Substitutions in an antibody Fv against a helix-turn-helix protein

The target is a helix-turn-helix protein from Paenibacillaceae, possibly one domain of it: MKKWDDFINEMEPERRKEAQIIQAKARMVSELIHIRETLGWTQQQLADAAGMKQPAIARFEGGTTAPSIETIIRIALALNVQIRFVGSTAGLEEAASFEEEVFV

The starting Fv, numbered sequentially along each chain, is: VH: QVQLVQSGAEVKKPGSSVKVSCKASGGTLSGYPVSWVRQAPGQGLEWMGGIAPIIGTINYAQKFQGRVTITADESTSTAYMELSSLRSEDTAVYYCARSLNPLMLMDMEVWGKGTTVTVSS VL: QSVLTQPPSVSAAPGQKVTISCSGSSSIFEDLVVSWYQQLPGTAPKLLIYDDDKRPSGIPDRFSGSKSGTSATLGITGLQTGDEADYYCGTLEAGDNLYVVFGGGTKLTVL

This is the structural model for those sequences.
Amino acid sequence: MKKWDDFINEMEPERRKEAQIIQAKARMVSELIHIRETLGWTQQQLADAAGMKQPAIARFEGGTTAPSIETIIRIALALNVQIRFVGSTAGLEEAASFEEEVFV
Amino acid sequence: QVQLVQSGAEVKKPGSSVKVSCKASGGTLSGYPVSWVRQAPGQGLEWMGGIAPIIGTINYAQKFQGRVTITADESTSTAYMELSSLRSEDTAVYYCARSLNPLMLMDMEVWGKGTTVTVSS
Amino acid sequence: QSVLTQPPSVSAAPGQKVTISCSGSSSIFEDLVVSWYQQLPGTAPKLLIYDDDKRPSGIPDRFSGSKSGTSATLGITGLQTGDEADYYCGTLEAGDNLYVVFGGGTKLTVL
Repeated sequence: MKKWDDFINEMEPERRKEAQIIQAKARMVSELIHIRETLGWTQQQLADAAGMKQPAIARFEGGTTAPSIETIIRIALALNVQIRFVGSTAGLEEAASFEEEVFV
Repeated sequence: QVQLVQSGAEVKKPGSSVKVSCKASGGTLSGYPVSWVRQAPGQGLEWMGGIAPIIGTINYAQKFQGRVTITADESTSTAYMELSSLRSEDTAVYYCARSLNPLMLMDMEVWGKGTTVTVSS
Repeated sequence: QSVLTQPPSVSAAPGQKVTISCSGSSSIFEDLVVSWYQQLPGTAPKLLIYDDDKRPSGIPDRFSGSKSGTSATLGITGLQTGDEADYYCGTLEAGDNLYVVFGGGTKLTVL
């Protein structure tokens, strides 16, 4: 949304970067929760598929701690979801190639 | 009780391929992950890959990517592993194993007795 | 790739207790589950412990599992000569795909 983009761009550079990181992680977690729910899987079933303890899935979905990139990737793989980098800057994104998107 | 019956021992020349079968008896493979694990003489267990039908994935260990093909025929409750471009280092016992839990790739509860593959010139 | 490290061998007398360790290198190892397998000489592996500390049906309670931090432990009490075997830990790791990794194995000798 154009208004939201303007707000982000007006922040101090360091604070803007922090806000974008938090927002991206929250979107990734929310999308993975949605996929688990669409499959009709319980948190225990996702834990089994990911080789993890169920409380670790509960913490991931609860949003009270920042998940590591390893945890995000593991859960995505367990759901048969691929993480894709989609950029808006030509030249920088040519080095990455993935099959599907998981949005941030 | 479920048993996994594997195909018989094979002697192969370098550069050829081997295809090992693994059939469920007294139960089913349907819906369960099946892994292939090998063990060279005097060595430890080495996971080669597995098929997880509910998740819809086939996963291969990096070492075997491009040489191994894992398939399953649910109508006959039979899984297959084909290893190509054989070398003497591929001499091993090859096991199939069915997981305890339909969503868990590990926790291999039911094991075949193994198929000895010998690669020699 | 992630590594599971086990001692190459352990030994104890009949009736005694041993533990076998399995150390994981993954940064989230505490959140992962570990399984243990017994391989008697000349036989296929047998699932001994799953989900860190659970026994499949038919495994006696003198076999136990635990896990904390970066280490998982298999405990065997009341050692018998029939327990002489190789023991492997295993876990599910993530890379380009999910994949199973085994420890290098521990040879238990009952003296």

All structures and binding effects are predictions from modelled interfaces, not measurements.

The first candidate combines L to F at heavy position 103 with E to D at light position 30. It is predicted to lose much of its affinity. Heavy L103 rests against target W41 and Q45, while light E30 has no steady contact. The variant has no reliable modelled pose, and neither substitution can be blamed individually.

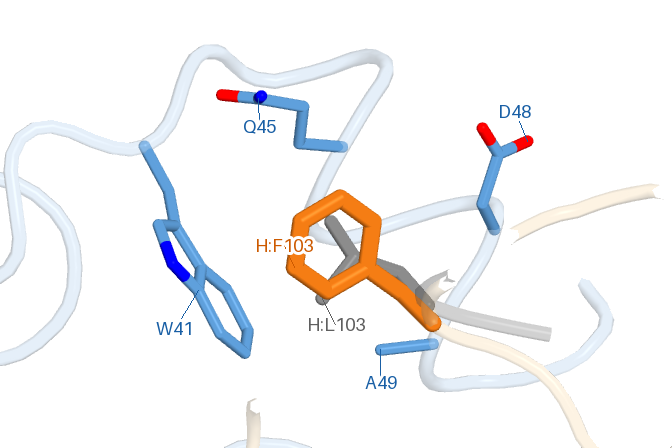
Heavy L103F overlaid on the earlier pose near target W41, Q45, D48 and A49, with the old side chain gray, the new one orange and target residues blue. Each close-up shows one of several predicted models, with close polar atoms joined by dashes; some don't hold up in repeat predictions, and the text doesn't count them.

With S to I at light position 27, the Fv is a far worse predicted binder than the running best. Light S27, in CDR-L1, hydrogen-bonds to target E70. The variant cannot be placed with confidence, but isoleucine lacks a hydroxyl and probably suits this acidic neighbor poorly.

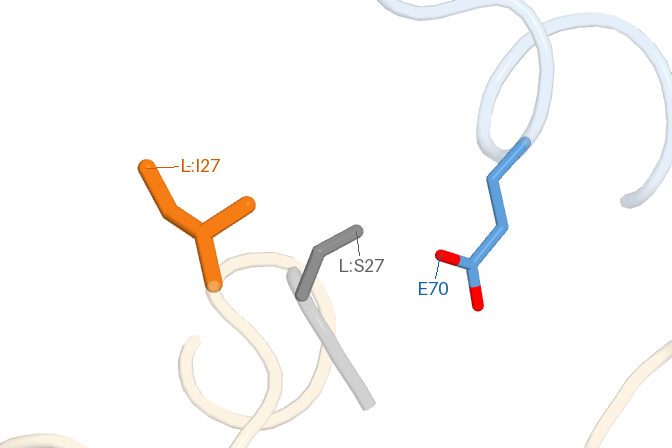
Light S27I overlaid on the earlier pose near target E70.

One would expect the next candidate, D to G at light position 31 with N to P at light position 97, to bind far more weakly. Light D31 forms a backbone hydrogen bond with target K53, packs against A56 and makes a salt bridge with R59. Light N97 only grazes target L77. No dependable pose emerges, and either substitution could disturb its loop, since glycine adds flexibility and proline restricts it.

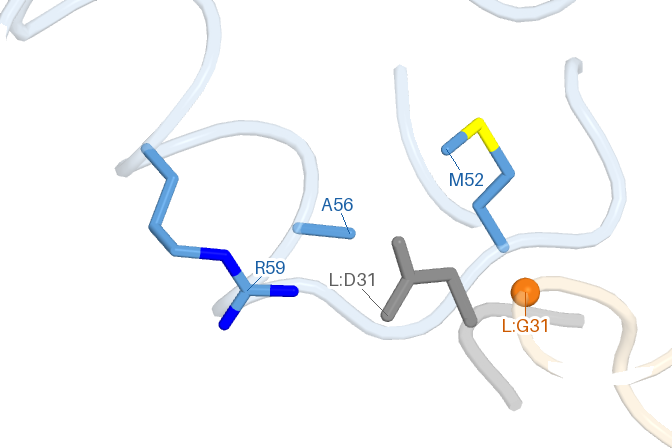
Light D31G overlaid on the earlier pose near target M52, A56 and R59.

The binder is next altered by D to N at light position 31 and L to P at light position 98. Its predicted grip is greatly loosened, and its placement is uncertain. Asparagine keeps the shape of aspartate without the charge, while proline replaces a leucine that lies against target L77 and A78. Their effects cannot be separated.

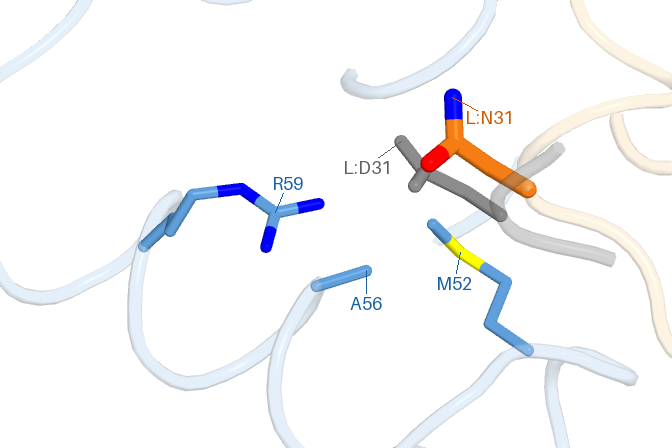
Light D31N overlaid on the earlier pose near target M52, A56 and R59.

Substituting D to E at light position 31 alone is predicted to cause a large loss of affinity. No trustworthy pose results, although the negative charge that pairs with target R59 is retained. The longer side chain may fit poorly beside target A56.

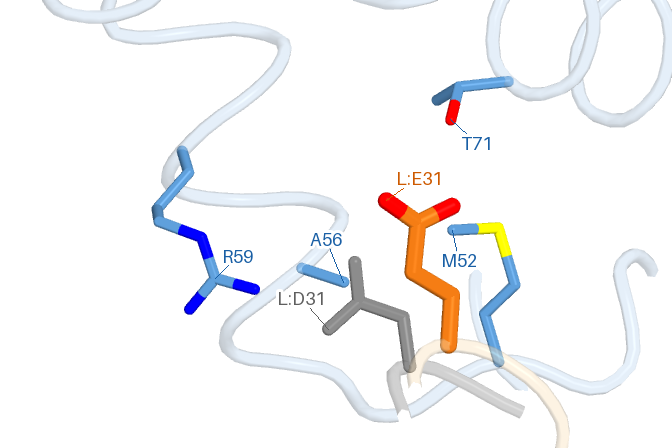
Light D31E overlaid on the earlier pose near target M52, A56, R59 and T71.

The candidate with V to L at light position 33 and L to A at light position 92 is a much poorer binder in the model. Light L33 keeps the valine's contacts with target G51 and K53 and adds M52. Light A92 keeps a backbone hydrogen bond to target R74 but loses the leucine's packing on A50 and G51. Elsewhere, heavy L103 reaches target A49, light S26 loses its hydrogen bond to target E70, and light K67 approaches the like-charged target K53. Crowding at 33, a gap at 92, or both may be responsible.

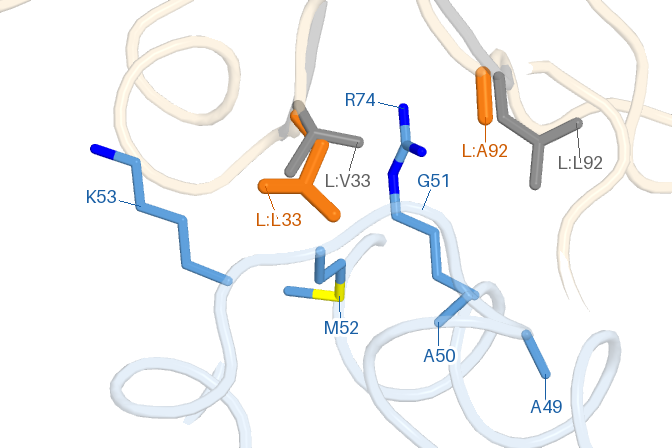
Light V33L and L92A near target A49, A50, G51, M52, K53 and R74.

With S to K at light position 27 and I to Q at light position 28, one would expect far weaker binding. The original serine hydrogen-bonds to target E70, and the isoleucine packs against E70 and R74. The variant yields no credible pose. Lysine could complement E70 in charge, but the longer polar pair may not reproduce that close fit.

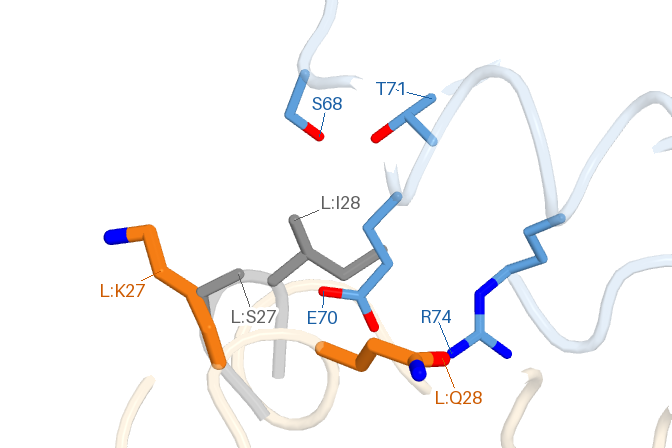
Light S27K and I28Q overlaid on the earlier pose near target S68, E70, T71 and R74.

A substitution of D to T at light position 31 leaves the predicted grip about as it was, and the running best stands. Light T31 retains the contacts with target K53 and A56 but loses the salt bridge to R59. Light D51 gains a salt bridge and a backbone hydrogen bond with target K53, while heavy I55 stops packing on target W41. The R59 bridge thus appears dispensable, perhaps because the new contacts compensate.

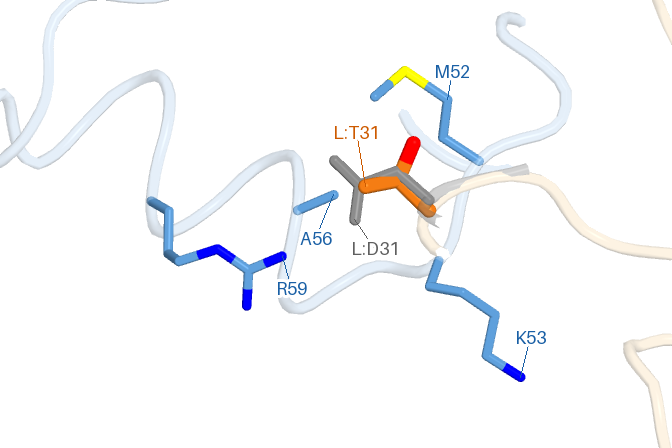
Light D31T near target M52, K53, A56 and R59.

The variant with E to D at light position 93 is predicted to lose affinity sharply. Light E93, in CDR-L3, forms a salt bridge with target R74 while lying close to the like-charged E70. The variant's pose is unresolved, but a shorter acid may reach R74 less well.

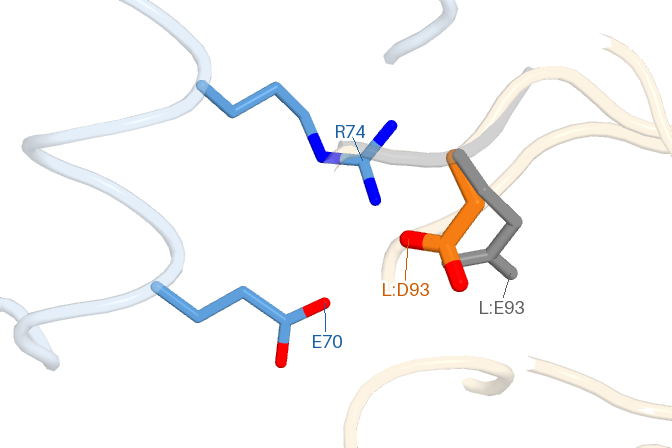
Light E93D overlaid on the earlier pose near target E70 and R74.

With D to E at light position 51, the Fv is a far worse predicted binder than the running best. Light D51, in CDR-L2, only brushes target K53 in the starting design. The variant has no reliable pose, and that slight contact does not explain the loss.

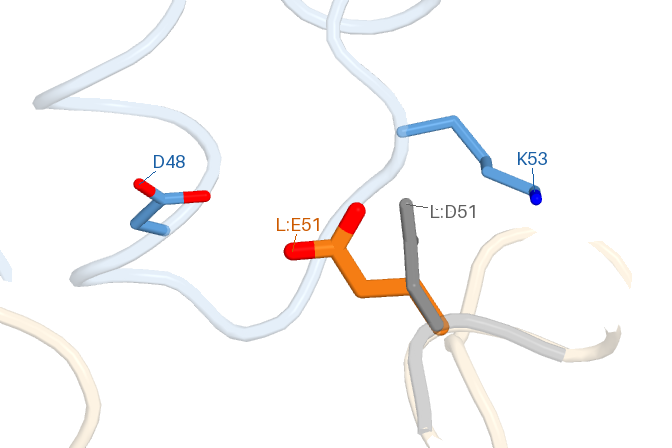
Light D51E overlaid on the earlier pose near target D48 and K53.

One would expect L to F at heavy position 103, on its own, to give tighter binding, and it becomes the running best. Heavy F103, in CDR-H3, still packs on target W41 and Q45 and adds a backbone hydrogen bond with A49. Light D51 gains a salt bridge and a backbone hydrogen bond with target K53, and light D52 now packs against that lysine. The aromatic ring plausibly fits the tryptophan surface better. The first candidate's loss therefore points to light E30D or to the combination.

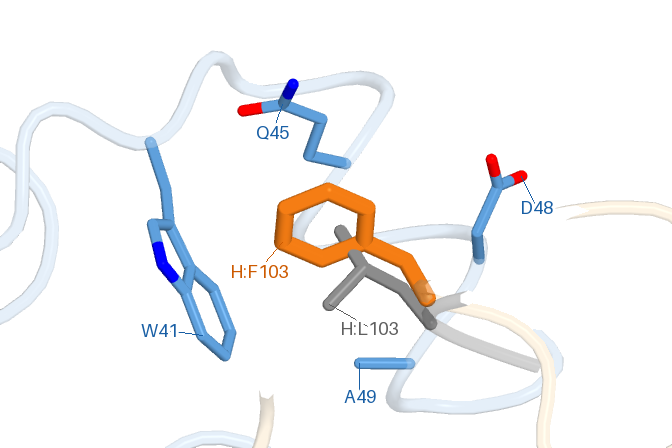
Heavy L103F near target W41, Q45, D48 and A49.

This running best is altered by M to P at heavy position 104, which greatly loosens its predicted grip. Heavy M104 lies against target D48, and no convincing pose is found without it. Proline may sacrifice that packing or distort the loop carrying heavy F103.

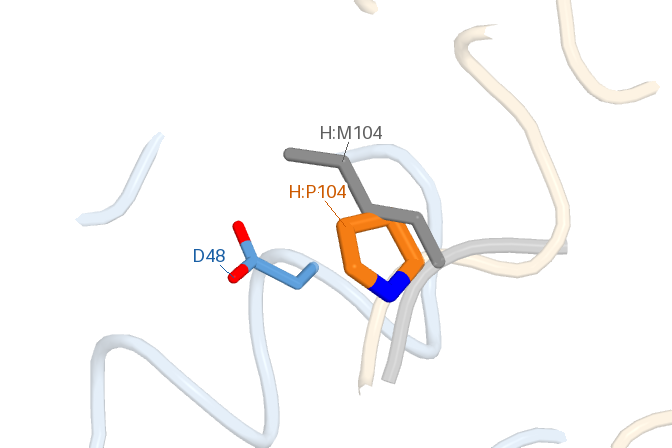
Heavy M104P overlaid on the earlier pose near target D48.

The candidate with E to L at light position 30 is predicted to lose much of its affinity, and its binding mode is uncertain. Light E30 makes only glancing contact with target K53, so contacts do not account for the result. The glutamate may instead support the shape of CDR-L1.

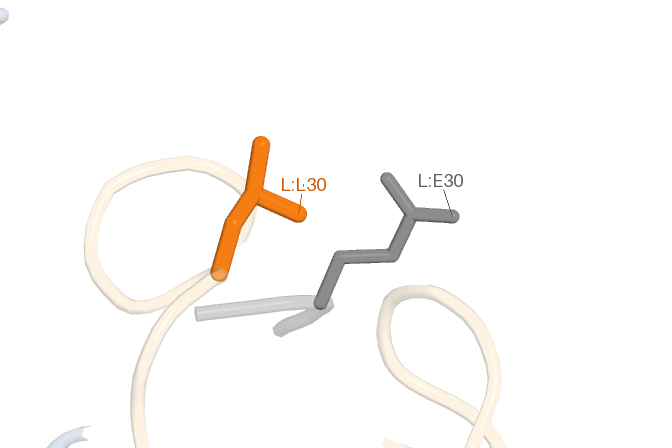
Light E30L overlaid on the earlier pose, with no target residue close enough to draw.

Combining V to A at light position 33 with D to F at light position 96 gives a better predicted binder, and both substitutions are carried forward. Light A33 keeps the backbone hydrogen bond with target G51 and the packing on M52, but no longer packs on G51 or K53. Light F96, like the aspartate, scarcely meets target L77. A smaller residue at 33 may ease the approach to the target loop, although neither substitution can be credited alone.

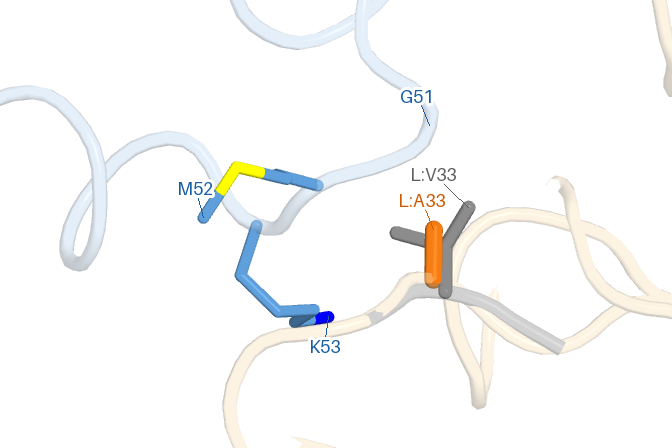
Light V33A near target G51, M52 and K53.

One would expect T to R at heavy position 57 with L to A at light position 92 to bind more weakly than the running best. Heavy R57 trades the threonine's packing on target N80 for a hydrogen bond to the backbone of L77. Light A92 again gives up packing on target A50 and G51. Heavy I55 and G56 lose their backbone hydrogen bonds to target N80, and heavy N101 loses its bond to target D48. These losses probably outweigh the new bond, whichever substitution causes them.

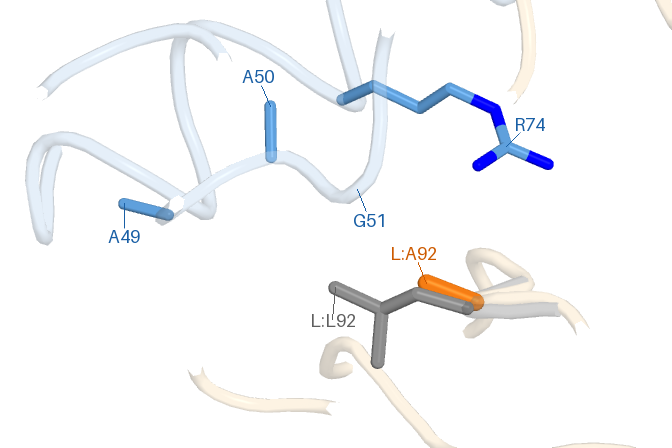
Light L92A near target A49, A50, G51 and R74.

The binder is altered by A to R at heavy position 52, and its predicted grip is loosened. The alanine, in CDR-H2, has no steady contact, whereas the arginine hydrogen-bonds to the backbone of target A49. However, heavy I55 stops packing on that residue, and heavy I55 and G56 lose their bonds to target N80. The bulky side chain may displace the loop.

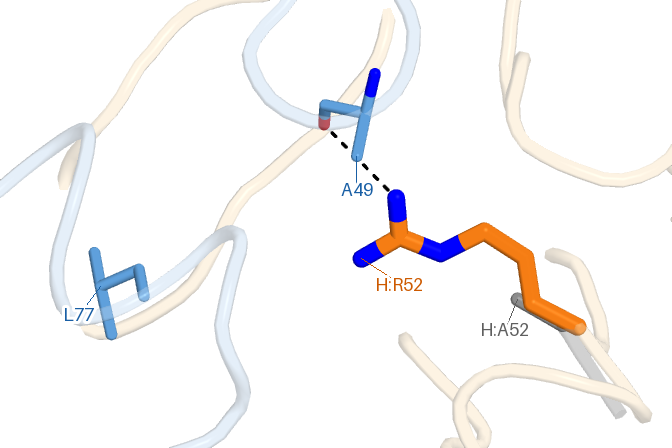
Heavy A52R near target A49 and L77.

The best design overall carries heavy L103F, light V33A and light D96F. It has a confidently modelled interface and is predicted to bind far better than the starting Fv.

Its sequence is: VH: QVQLVQSGAEVKKPGSSVKVSCKASGGTLSGYPVSWVRQAPGQGLEWMGGIAPIIGTINYAQKFQGRVTITADESTSTAYMELSSLRSEDTAVYYCARSLNPFMLMDMEVWGKGTTVTVSS VL: QSVLTQPPSVSAAPGQKVTISCSGSSSIFEDLAVSWYQQLPGTAPKLLIYDDDKRPSGIPDRFSGSKSGTSATLGITGLQTGDEADYYCGTLEAGFNLYVVFGGGTKLTVL

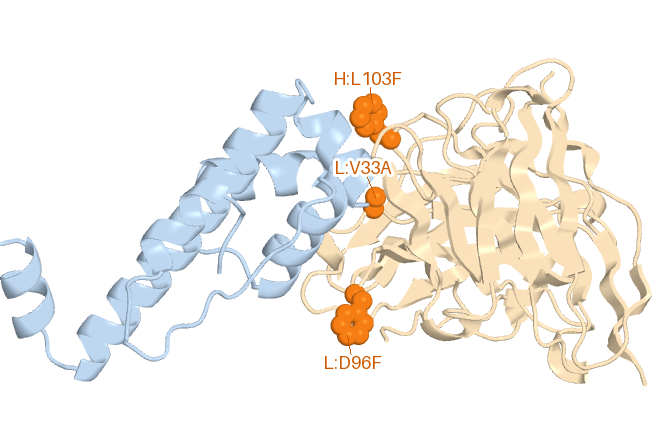
The final complex, with the target pale blue, the binder pale orange and side chains that differ from the start as orange spheres.

On the heavy chain, the predictions favor an aromatic residue at 103 against target W41 and Q45, with N101 and M104 meeting target D48. They also favor a CDR-H2 that keeps its backbone hydrogen bonds to target N80. Both candidates that put arginine in this loop lose those bonds.

On the light chain, they favor serine at 27 for target E70, glutamate at 93 for target R74, and aspartates at 51 and 52 for target K53. Position 31 accepts the compact aspartate or threonine. The best design also has alanine at 33 beside target G51 and M52, and hydrophobic I28, L92 and L98 against the target surfaces around E70, A50 and L77, although these positions change only in pairs of substitutions.

The predictions disfavor changing the length of the acids at light 31, 51 and 93, even with charge preserved. They also argue against proline in the CDR3 positions tried, and against replacing light E30 despite its minimal contact.